# Antibody substitutions against an Smr domain

The target was an Smr domain-containing protein from the Terrabacteria group, possibly just one domain of it: MMAEDAVSRLEDYLDKAYLAGMPFVRIIHGKGTGKLRQEVRAALKNHPQVATYEIGLETEGGDGVTVAKMVKD

The starting binder was an antibody Fv: VH: EVQLLESGGGLVQPGGSLRLSCAASGFTFSNYSMNWVRQAPGKGLEWVSSIYSSGGDTYYADSLKGRFTISRDNSKNTLYLQMNSLRAEDTAVYYCARRRHLSLDIWGQGTLVTVSS VL: QSVLTQPPSASGTPGQRVTISCTGTSSSNIRLNRASWYQQLPGTAPKLLIYGSSFRNSGVPNRFSGSKSGTSASLAISGLRSEDFADYYCGTVDVSKFLDVFGGGTRLEIK

Here is the predicted structure of the unmutated complex.
């Protein structure tokens, strides 16, 4: 339930970010076992308001951060 | 199992009031924006109102503004629609719906409101 | 009247492919790239088929597909079956006001 809760909050935030016209969203998920990272990236891959995503810059936390590029319409 | 169940519909006279409820289960209700959509007999879908997950921001169809009030109680997993000054043209099945991905992904079965003298 | 226009009816025979259109105005706030499609079987609540113009909702067969072009969105149903007899609605959100809009609906008949 905790992972589902985090993913549903992320999905809702991405909708709001799109409506606000944000070009990018930075998601801090940490490294841990990689489970949350995988779930975040799966949610981004399937989210209709997200065009692509990539690993964060080394100065941003690298593998502990994912940057989503929002769809432009 | 994700479910939405509307209640509170019935027969009411013009000028009357009615409060609809929608009970949510099987998901974290407080993470989702919620909506009311109605359908008059033999007619199409008409959006009525929306409320953000936190309950702070509310939105209404222009023609209904001022007569209906949407609210939610996240501690009870319940969405409400207060309908005042009811008119015959408000006769419809009222659906509760969950918003996800800017779409309405889960719908209740609806509750019938009949406004007639 | 409606900002989203659908043909009032469509028809096809079993096994055929049919498309249903949803045409918006050129209003800057109506996003057909974010269109949704709903199926309403007789006597039932609507069911989400397509979101984000082309993403299938969970459990929806792949013979349902969505697309968009310009100010128009389309629902395609291939391999038509008798159980596809329903009303189909398009919908979207007005991004400036968080207002939902629906098309007038299309009744699909299977002959």
């Amino acid at each position: 339930m905790m992972a589902e809760d985090a993913v549903s909050r992320l999905e809702d935030y991405l909708d709001k970010a799109y409506l606000a016209g944000m070009p990018f969203v930075r998601i801090i998920h940490g490294k841990g076992t990689g489970k949350l990272r995988q779930e975040v990236r799966a949610a981004l891959k399937n989210h209709p308001q997200v065009a692509t995503y990539e690993i964060g810059l080394e100065t941003e936390g690298g593998d502990g951060v994912t940057v989503a590029k929002m769809v432009k319409d | 199992e994700v479910q939405l169940l509307e209640s509170g519909g019935g027969l009411v006279q013009p000028g009357g009031s009615l409060r609809l409820s929608c009970a949510a289960s099987g998901f974290t209700f407080s993470n989702y924006s919620m909506n009311w959509v109605r359908q008059a007999p033999g007619k199409g879908l008409e959006w009525v109102s929306s409320i953000y997950s936190s309950g702070g921001d509310t939105y209404y169809a222009d023609s209904l503004k001022g007569r209906f009030t949407i609210s939610r109680d996240n501690s009870k997993n319940t969405l409400y629609l207060q309908m005042n000054s009811l008119r015959a043209e408000d006769t419809a099945v009222y659906y509760c719906a969950r918003r996800r991905h800017l779409s309405l992904d889960i719908w209740g079965q609806g509750t019938l409101v009949t406004v007639s003298s | 009247q409606s900002v989203l226009t659908q043909p009032p009816s469509a028809s096809g025979t079993p096994g055929q492919r049919v498309t249903i259109s949803c045409t918006g105005t050129s209003s800057s706030n109506i996003r057909l790239n974010r269109a949704s499609w709903y199926q309403q079987l007789p006597g039932t609540a609507p069911k989400l088929l397509i979101y984000g113009s082309s993403f299938r909702n969970s459990g929806v067969p792949n013979r349902f597909s969505g697309s968009k072009s310009g100010t128009s969105a389309s629902l395609a149903i291939s391999g038509l079956r008798s159980e596809d007899f329903a009303d189909y609605y398009c919908g979207t959100v007005d991004v400036s006001k968080f207002l939902d809009v629906f098309g007038g609906g299309t009744r699909l008949e299977i002959k």

The site combined a helical face, running from D5 to L19, with loop residues around P48 and D73. Binder residues carry H: for the heavy chain or L: for the light, while target residues have no prefix. Numbering is sequential along each chain. Every structure and binding outcome here was computed, and nothing was measured.

## The rim of the site and CDR-L1

Round 1 combined H:N31->H, H:R100->H and L:G52->F. With these in place, the binder was predicted to underperform the starting design, the first incumbent. H:N31 had hydrogen-bonded to D5 and S8, H:R100 had formed a salt bridge with E11, and L:G52 had grazed P48. Mostly neutral histidine is a poor stand-in for arginine, but no reliable pose emerged to show which change mattered.

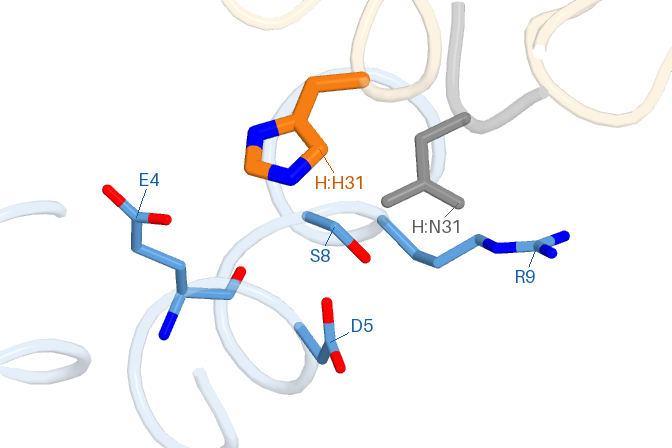
H:N31->H beside target E4, D5, S8 and R9, with the old side chain in gray, the new in orange and target residues in blue. In every panel, a dashed line is a polar contact in that particular model; the description keeps to bonds found in a majority of the models.

Round 2 tried H:N31->Y, H:L102->V and L:F55->M, a set computed to be unfavorable for binding. Besides the polar contacts of H:N31, it put at risk the packing of H:L102 against D15, Y18, L19 and Q49, and of L:F55 against P48. Valine may have been too short, though the pose was again uncertain.

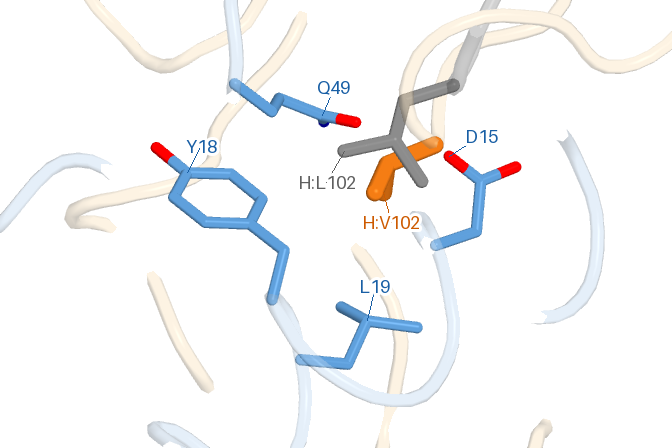
H:L102->V with target D15, Y18, L19 and Q49.

Round 3 made L:S28->D. By the model's reckoning, this variant was a stronger binder than the incumbent, and it took over. Neither serine nor aspartate held a steady target contact. Elsewhere, H:N31 gained packing on R9 and H:S53 a hydrogen bond to K16, so any effect was presumably indirect.

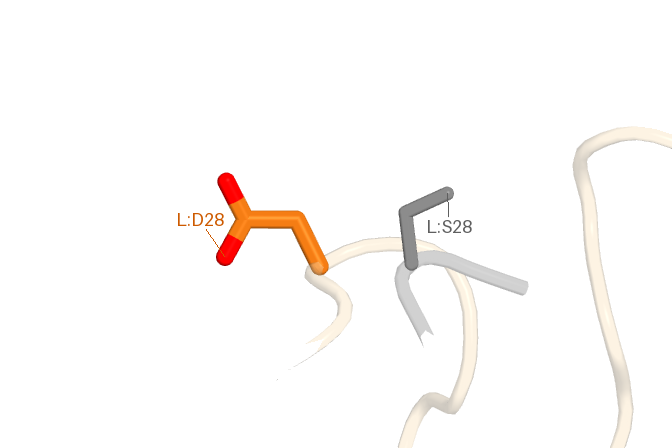
L:S28->D, with no target residue near enough to draw.

Round 4 tested L:R31->K, which left the binder trailing the incumbent in the prediction. The arginine had hydrogen-bonded to Y18, whereas lysine found no steady partner, and the H:S53 bond to K16 also disappeared. Keeping the charge evidently did not preserve the contact in this background.

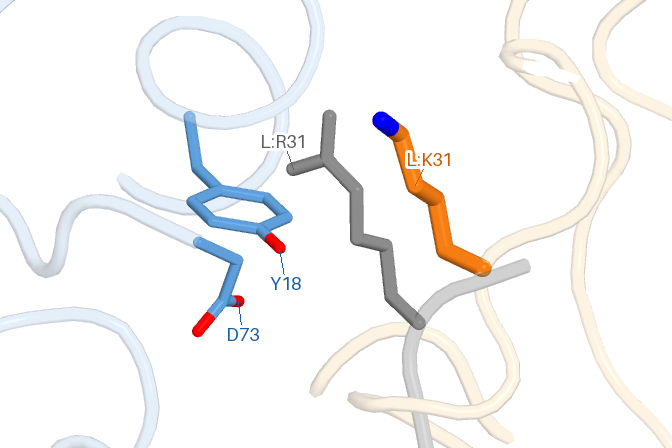
L:R31->K with target Y18 and D73.

## The helical face and the Y18–L19 patch

Round 5 brought H:S33->A, H:L102->E and L:F55->L, predicted together to be strongly unfavorable. Alanine removed the hydroxyl that had bonded to D12, leucine replaced the ring lying on P48, and glutamate put negative charge where H:L102 had packed beside D15. Repulsion was plausible, but the variant could not be placed with confidence.

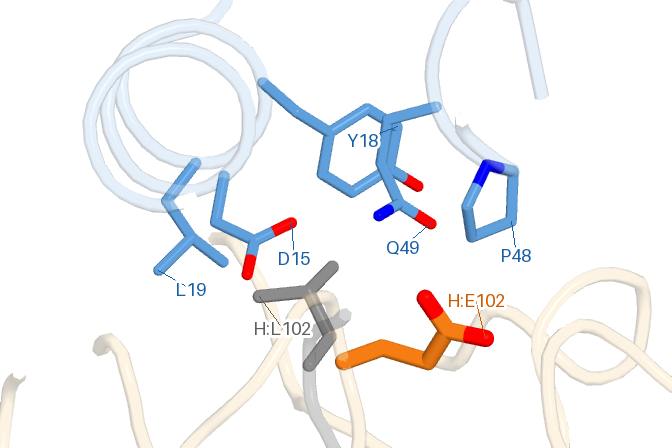
H:L102->E laid onto the earlier design's pose, with target D15, Y18, L19, P48 and Q49.

Round 6 combined H:N31->Y, L:N33->K and L:R34->F, which the model judged a weaker binder than the incumbent. The pose shifted. H:Y31 packed on V7 and S8 without asparagine's hydrogen bonds, and L:K33 left D73 for Y18. L:F34 only brushed Y18 and L19, giving up arginine's bonds to P48 and Q49 and its salt bridge with D73. A new H:D57 salt bridge with K16 apparently could not offset these losses and that of the H:R100–E11 pair.

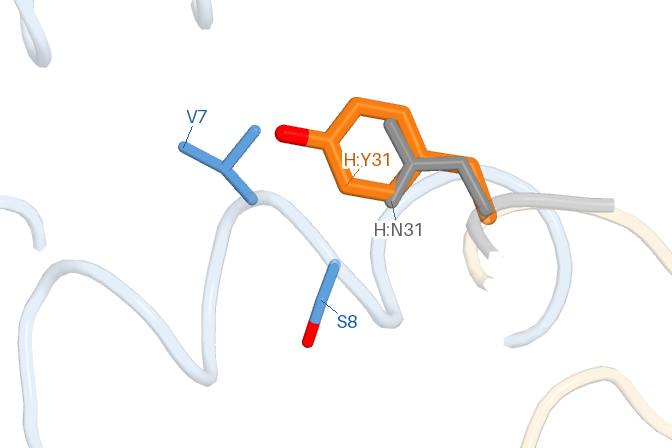
H:N31->Y with target V7 and S8, the old binder laid onto the new pose.

Round 7 introduced H:L104->F, L:R31->K and L:F98->R. With these, the binder was expected to outperform the incumbent, and all were kept. This time L:K31 traded the Y18 bond for packing on D73 and a hydrogen bond to its backbone. L:R98 retained phenylalanine's packing on L19 while reaching A20 and bonding to the L19 backbone. Position H:104 had no steady target contact either way. Since the lysine had fared worse alone, context seemed to matter.

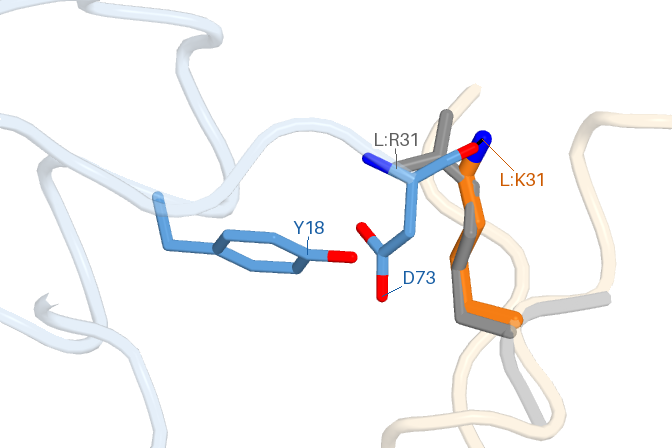
L:R31->K with target Y18 and D73.

Round 8 made only H:S33->I, which was modelled as unfavorable. Serine had hydrogen-bonded to D12 through both side chain and backbone, while isoleucine scarcely reached D12 or K16. The likely cost was losing polar contacts without gaining real packing.

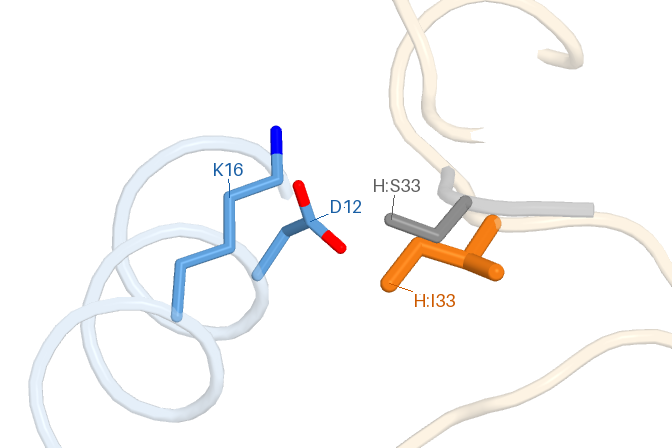
H:S33->I with target D12 and K16.

Round 9 tested H:L102->N, by the model's estimate a far weaker binder than the incumbent. Asparagine hydrogen-bonded to D15 and still packed on D15 and L19, but lost Y18 and Q49. L:R34 also let go of Q49, although L:F55 picked up N46. The two side chains are similar in size, so this spot probably needed leucine's nonpolar surface, a reading consistent with the valine and glutamate variants.

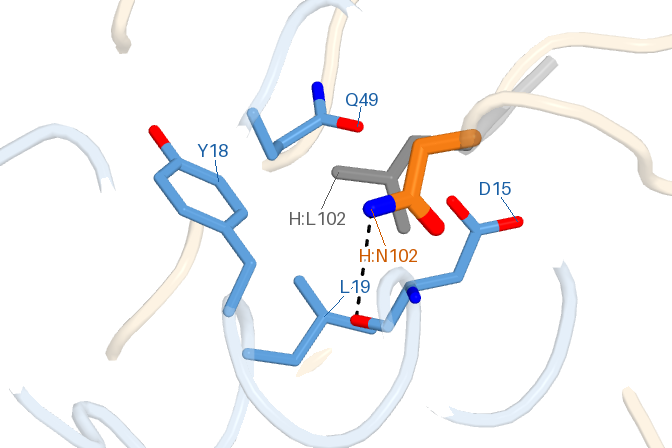
H:L102->N with target D15, Y18, L19 and Q49.

## Around D12, K16 and P48

Round 10 combined H:Y32->F, H:S33->D and L:G52->P, and the result was predicted to fall short of the incumbent. H:D33 formed a salt bridge with K16 but sat close to the like-charged D12, serine's former partner. H:F32 kept little of tyrosine's packing on S8, and L:P52 merely skimmed P48 and Q49. H:N31 lost several contacts too, so charge repulsion was only one possible cause.

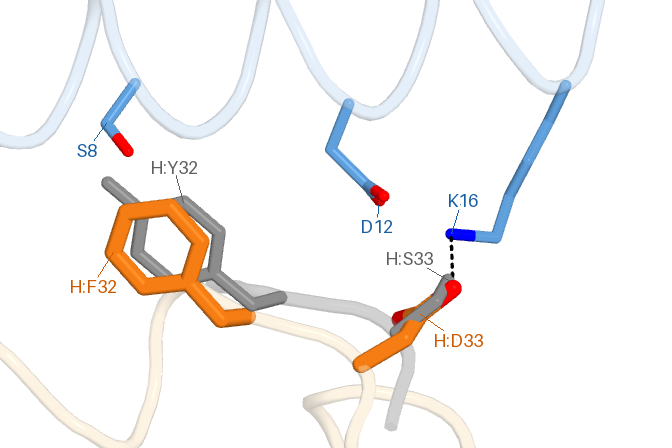
H:S33->D and H:Y32->F with target S8, D12 and K16.

Round 11 tried H:N31->H, H:Y32->S, H:Y52->W and L:G52->Y, computed to be unfavorable overall. H:W52 extended tyrosine's packing on K16 to D15 and L19, and L:Y52 packed on P48 and Q49, which glycine had hardly done. However, H:H31 lost the hydrogen bonds to D5, and H:S32 no longer packed on S8. The H:S53–K16 bond and H:R100–E11 salt bridge also went. Extra aromatic packing and new polar contacts elsewhere seemingly did not compensate.

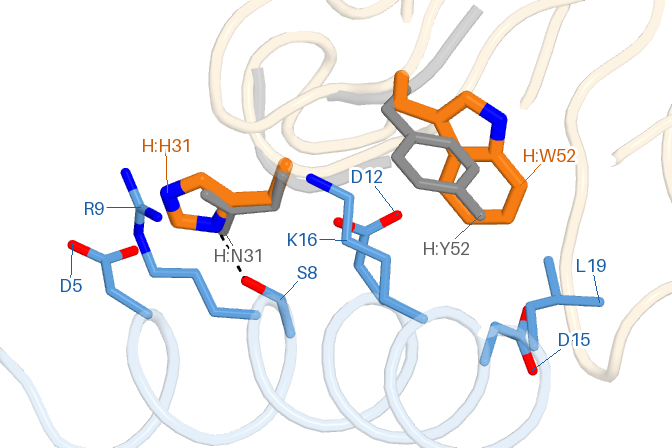
H:N31->H and H:Y52->W with target D5, S8, R9, D12, D15, K16 and L19.

Round 12 made H:S53->P, H:R99->L and L:Y51->H, which the model rated far weaker than the incumbent. Proline, lacking both a hydroxyl and a backbone NH, lost serine's bonds to D12 and K16, and H:S33 switched from D12 to K16. H:L99 was as marginal a contact as arginine had been, and L:H51 still packed on P48. Disrupted bonding around D12 was a plausible explanation, though no substitution was isolated.

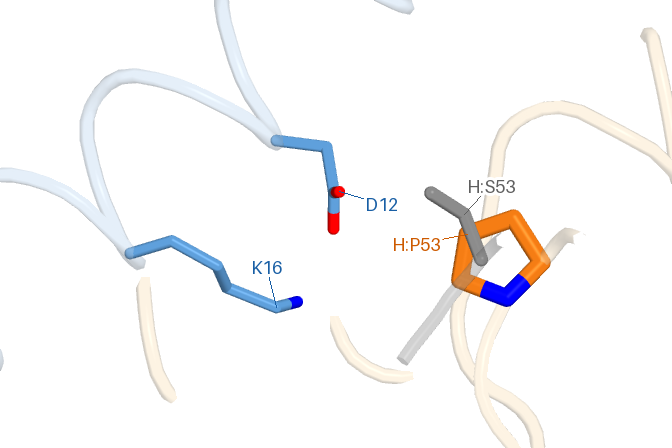
H:S53->P with target D12 and K16.

## Around L19 and the supporting loops

Round 13 tested L:R98->A, and the binder was predicted to roughly match the incumbent, which stayed. Alanine gave up the packing on L19 and A20 and the bond to the L19 backbone. Those contacts therefore looked dispensable, arguing against crediting the arginine's contacts for round 7.

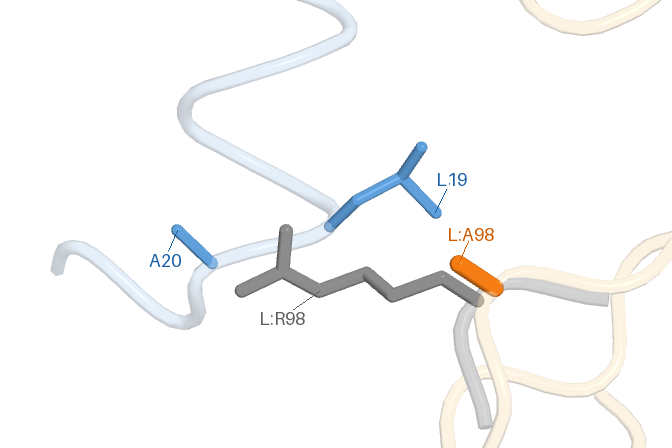
L:R98->A with target L19 and A20.

Round 14 combined H:S33->I, H:R99->F, H:D105->N and L:A35->L. The set was favorable for modelled binding and became the incumbent. H:I33 again gave up D12, but now packed on K16. H:F99 lay against D15 and L19, where arginine had only grazed L19. H:R100 gained a salt bridge with D15 and H:H101 a hydrogen bond to E11, while H:N31 and H:Y32 lost some contacts. Neither H:105 nor L:35 had steady target contacts, before or after. Fuller coverage of the helix may have paid for the lost serine bonds, but no single substitution could be credited.

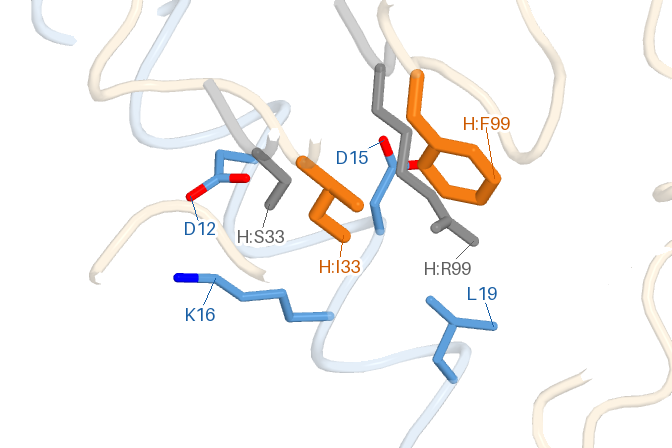
H:S33->I and H:R99->F with target D12, D15, K16 and L19.

Round 15 made L:N57->P, by the model's reckoning about as good a binder as the incumbent, and it was not adopted. Neither residue engaged the target steadily, which fitted the neutral result.

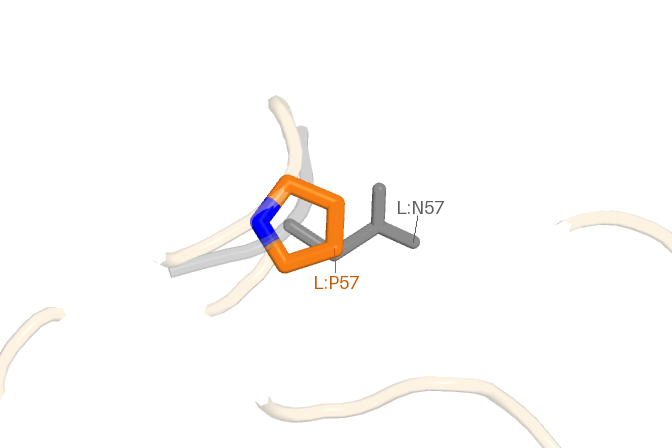
L:N57->P, with no target residue within drawing distance.

## What this target wanted

The best design came from round 14 and was predicted to bind far better than the start, with a confidently modelled interface. It carried H:S33->I, H:R99->F, H:L104->F, H:D105->N, L:S28->D, L:R31->K, L:A35->L and L:F98->R.

Its sequence was: VH: EVQLLESGGGLVQPGGSLRLSCAASGFTFSNYIMNWVRQAPGKGLEWVSSIYSSGGDTYYADSLKGRFTISRDNSKNTLYLQMNSLRAEDTAVYYCARFRHLSFNIWGQGTLVTVSS VL: QSVLTQPPSASGTPGQRVTISCTGTSSDNIKLNRLSWYQQLPGTAPKLLIYGSSFRNSGVPNRFSGSKSGTSASLAISGLRSEDFADYYCGTVDVSKRLDVFGGGTRLEIK

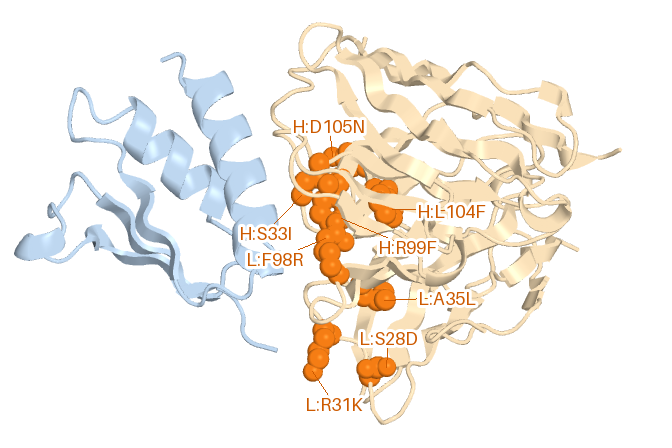
The whole final complex, with the target in pale blue, the binder in pale orange and side chains that differ from the start as orange spheres.

The predictions favored a nonpolar center, most clearly leucine at H:102 against D15, Y18, L19 and Q49. In the best design, H:F99 and L:V95 also covered L19, H:I33 and H:Y52 packed on K16, and aromatic L:Y51 and L:F55 lay against P48.

Around that center, they favored polar partners: H:N31 for D5 and S8, H:S53 for D12 and K16, H:H101 for E11 and H47, and arginines at H:100 and L:34 for D15 and D73. Support for these came from contacts and combined substitutions, so it was less direct. L:98 and L:57 tolerated the changes tested singly.

The predictions argued most directly against making H:102 polar and, more tentatively, against aspartate beside D12, proline at H:53 or larger rings at H:31. H:S33->I and L:R31->K were favored only in combination with other substitutions, and neither helped when tried alone.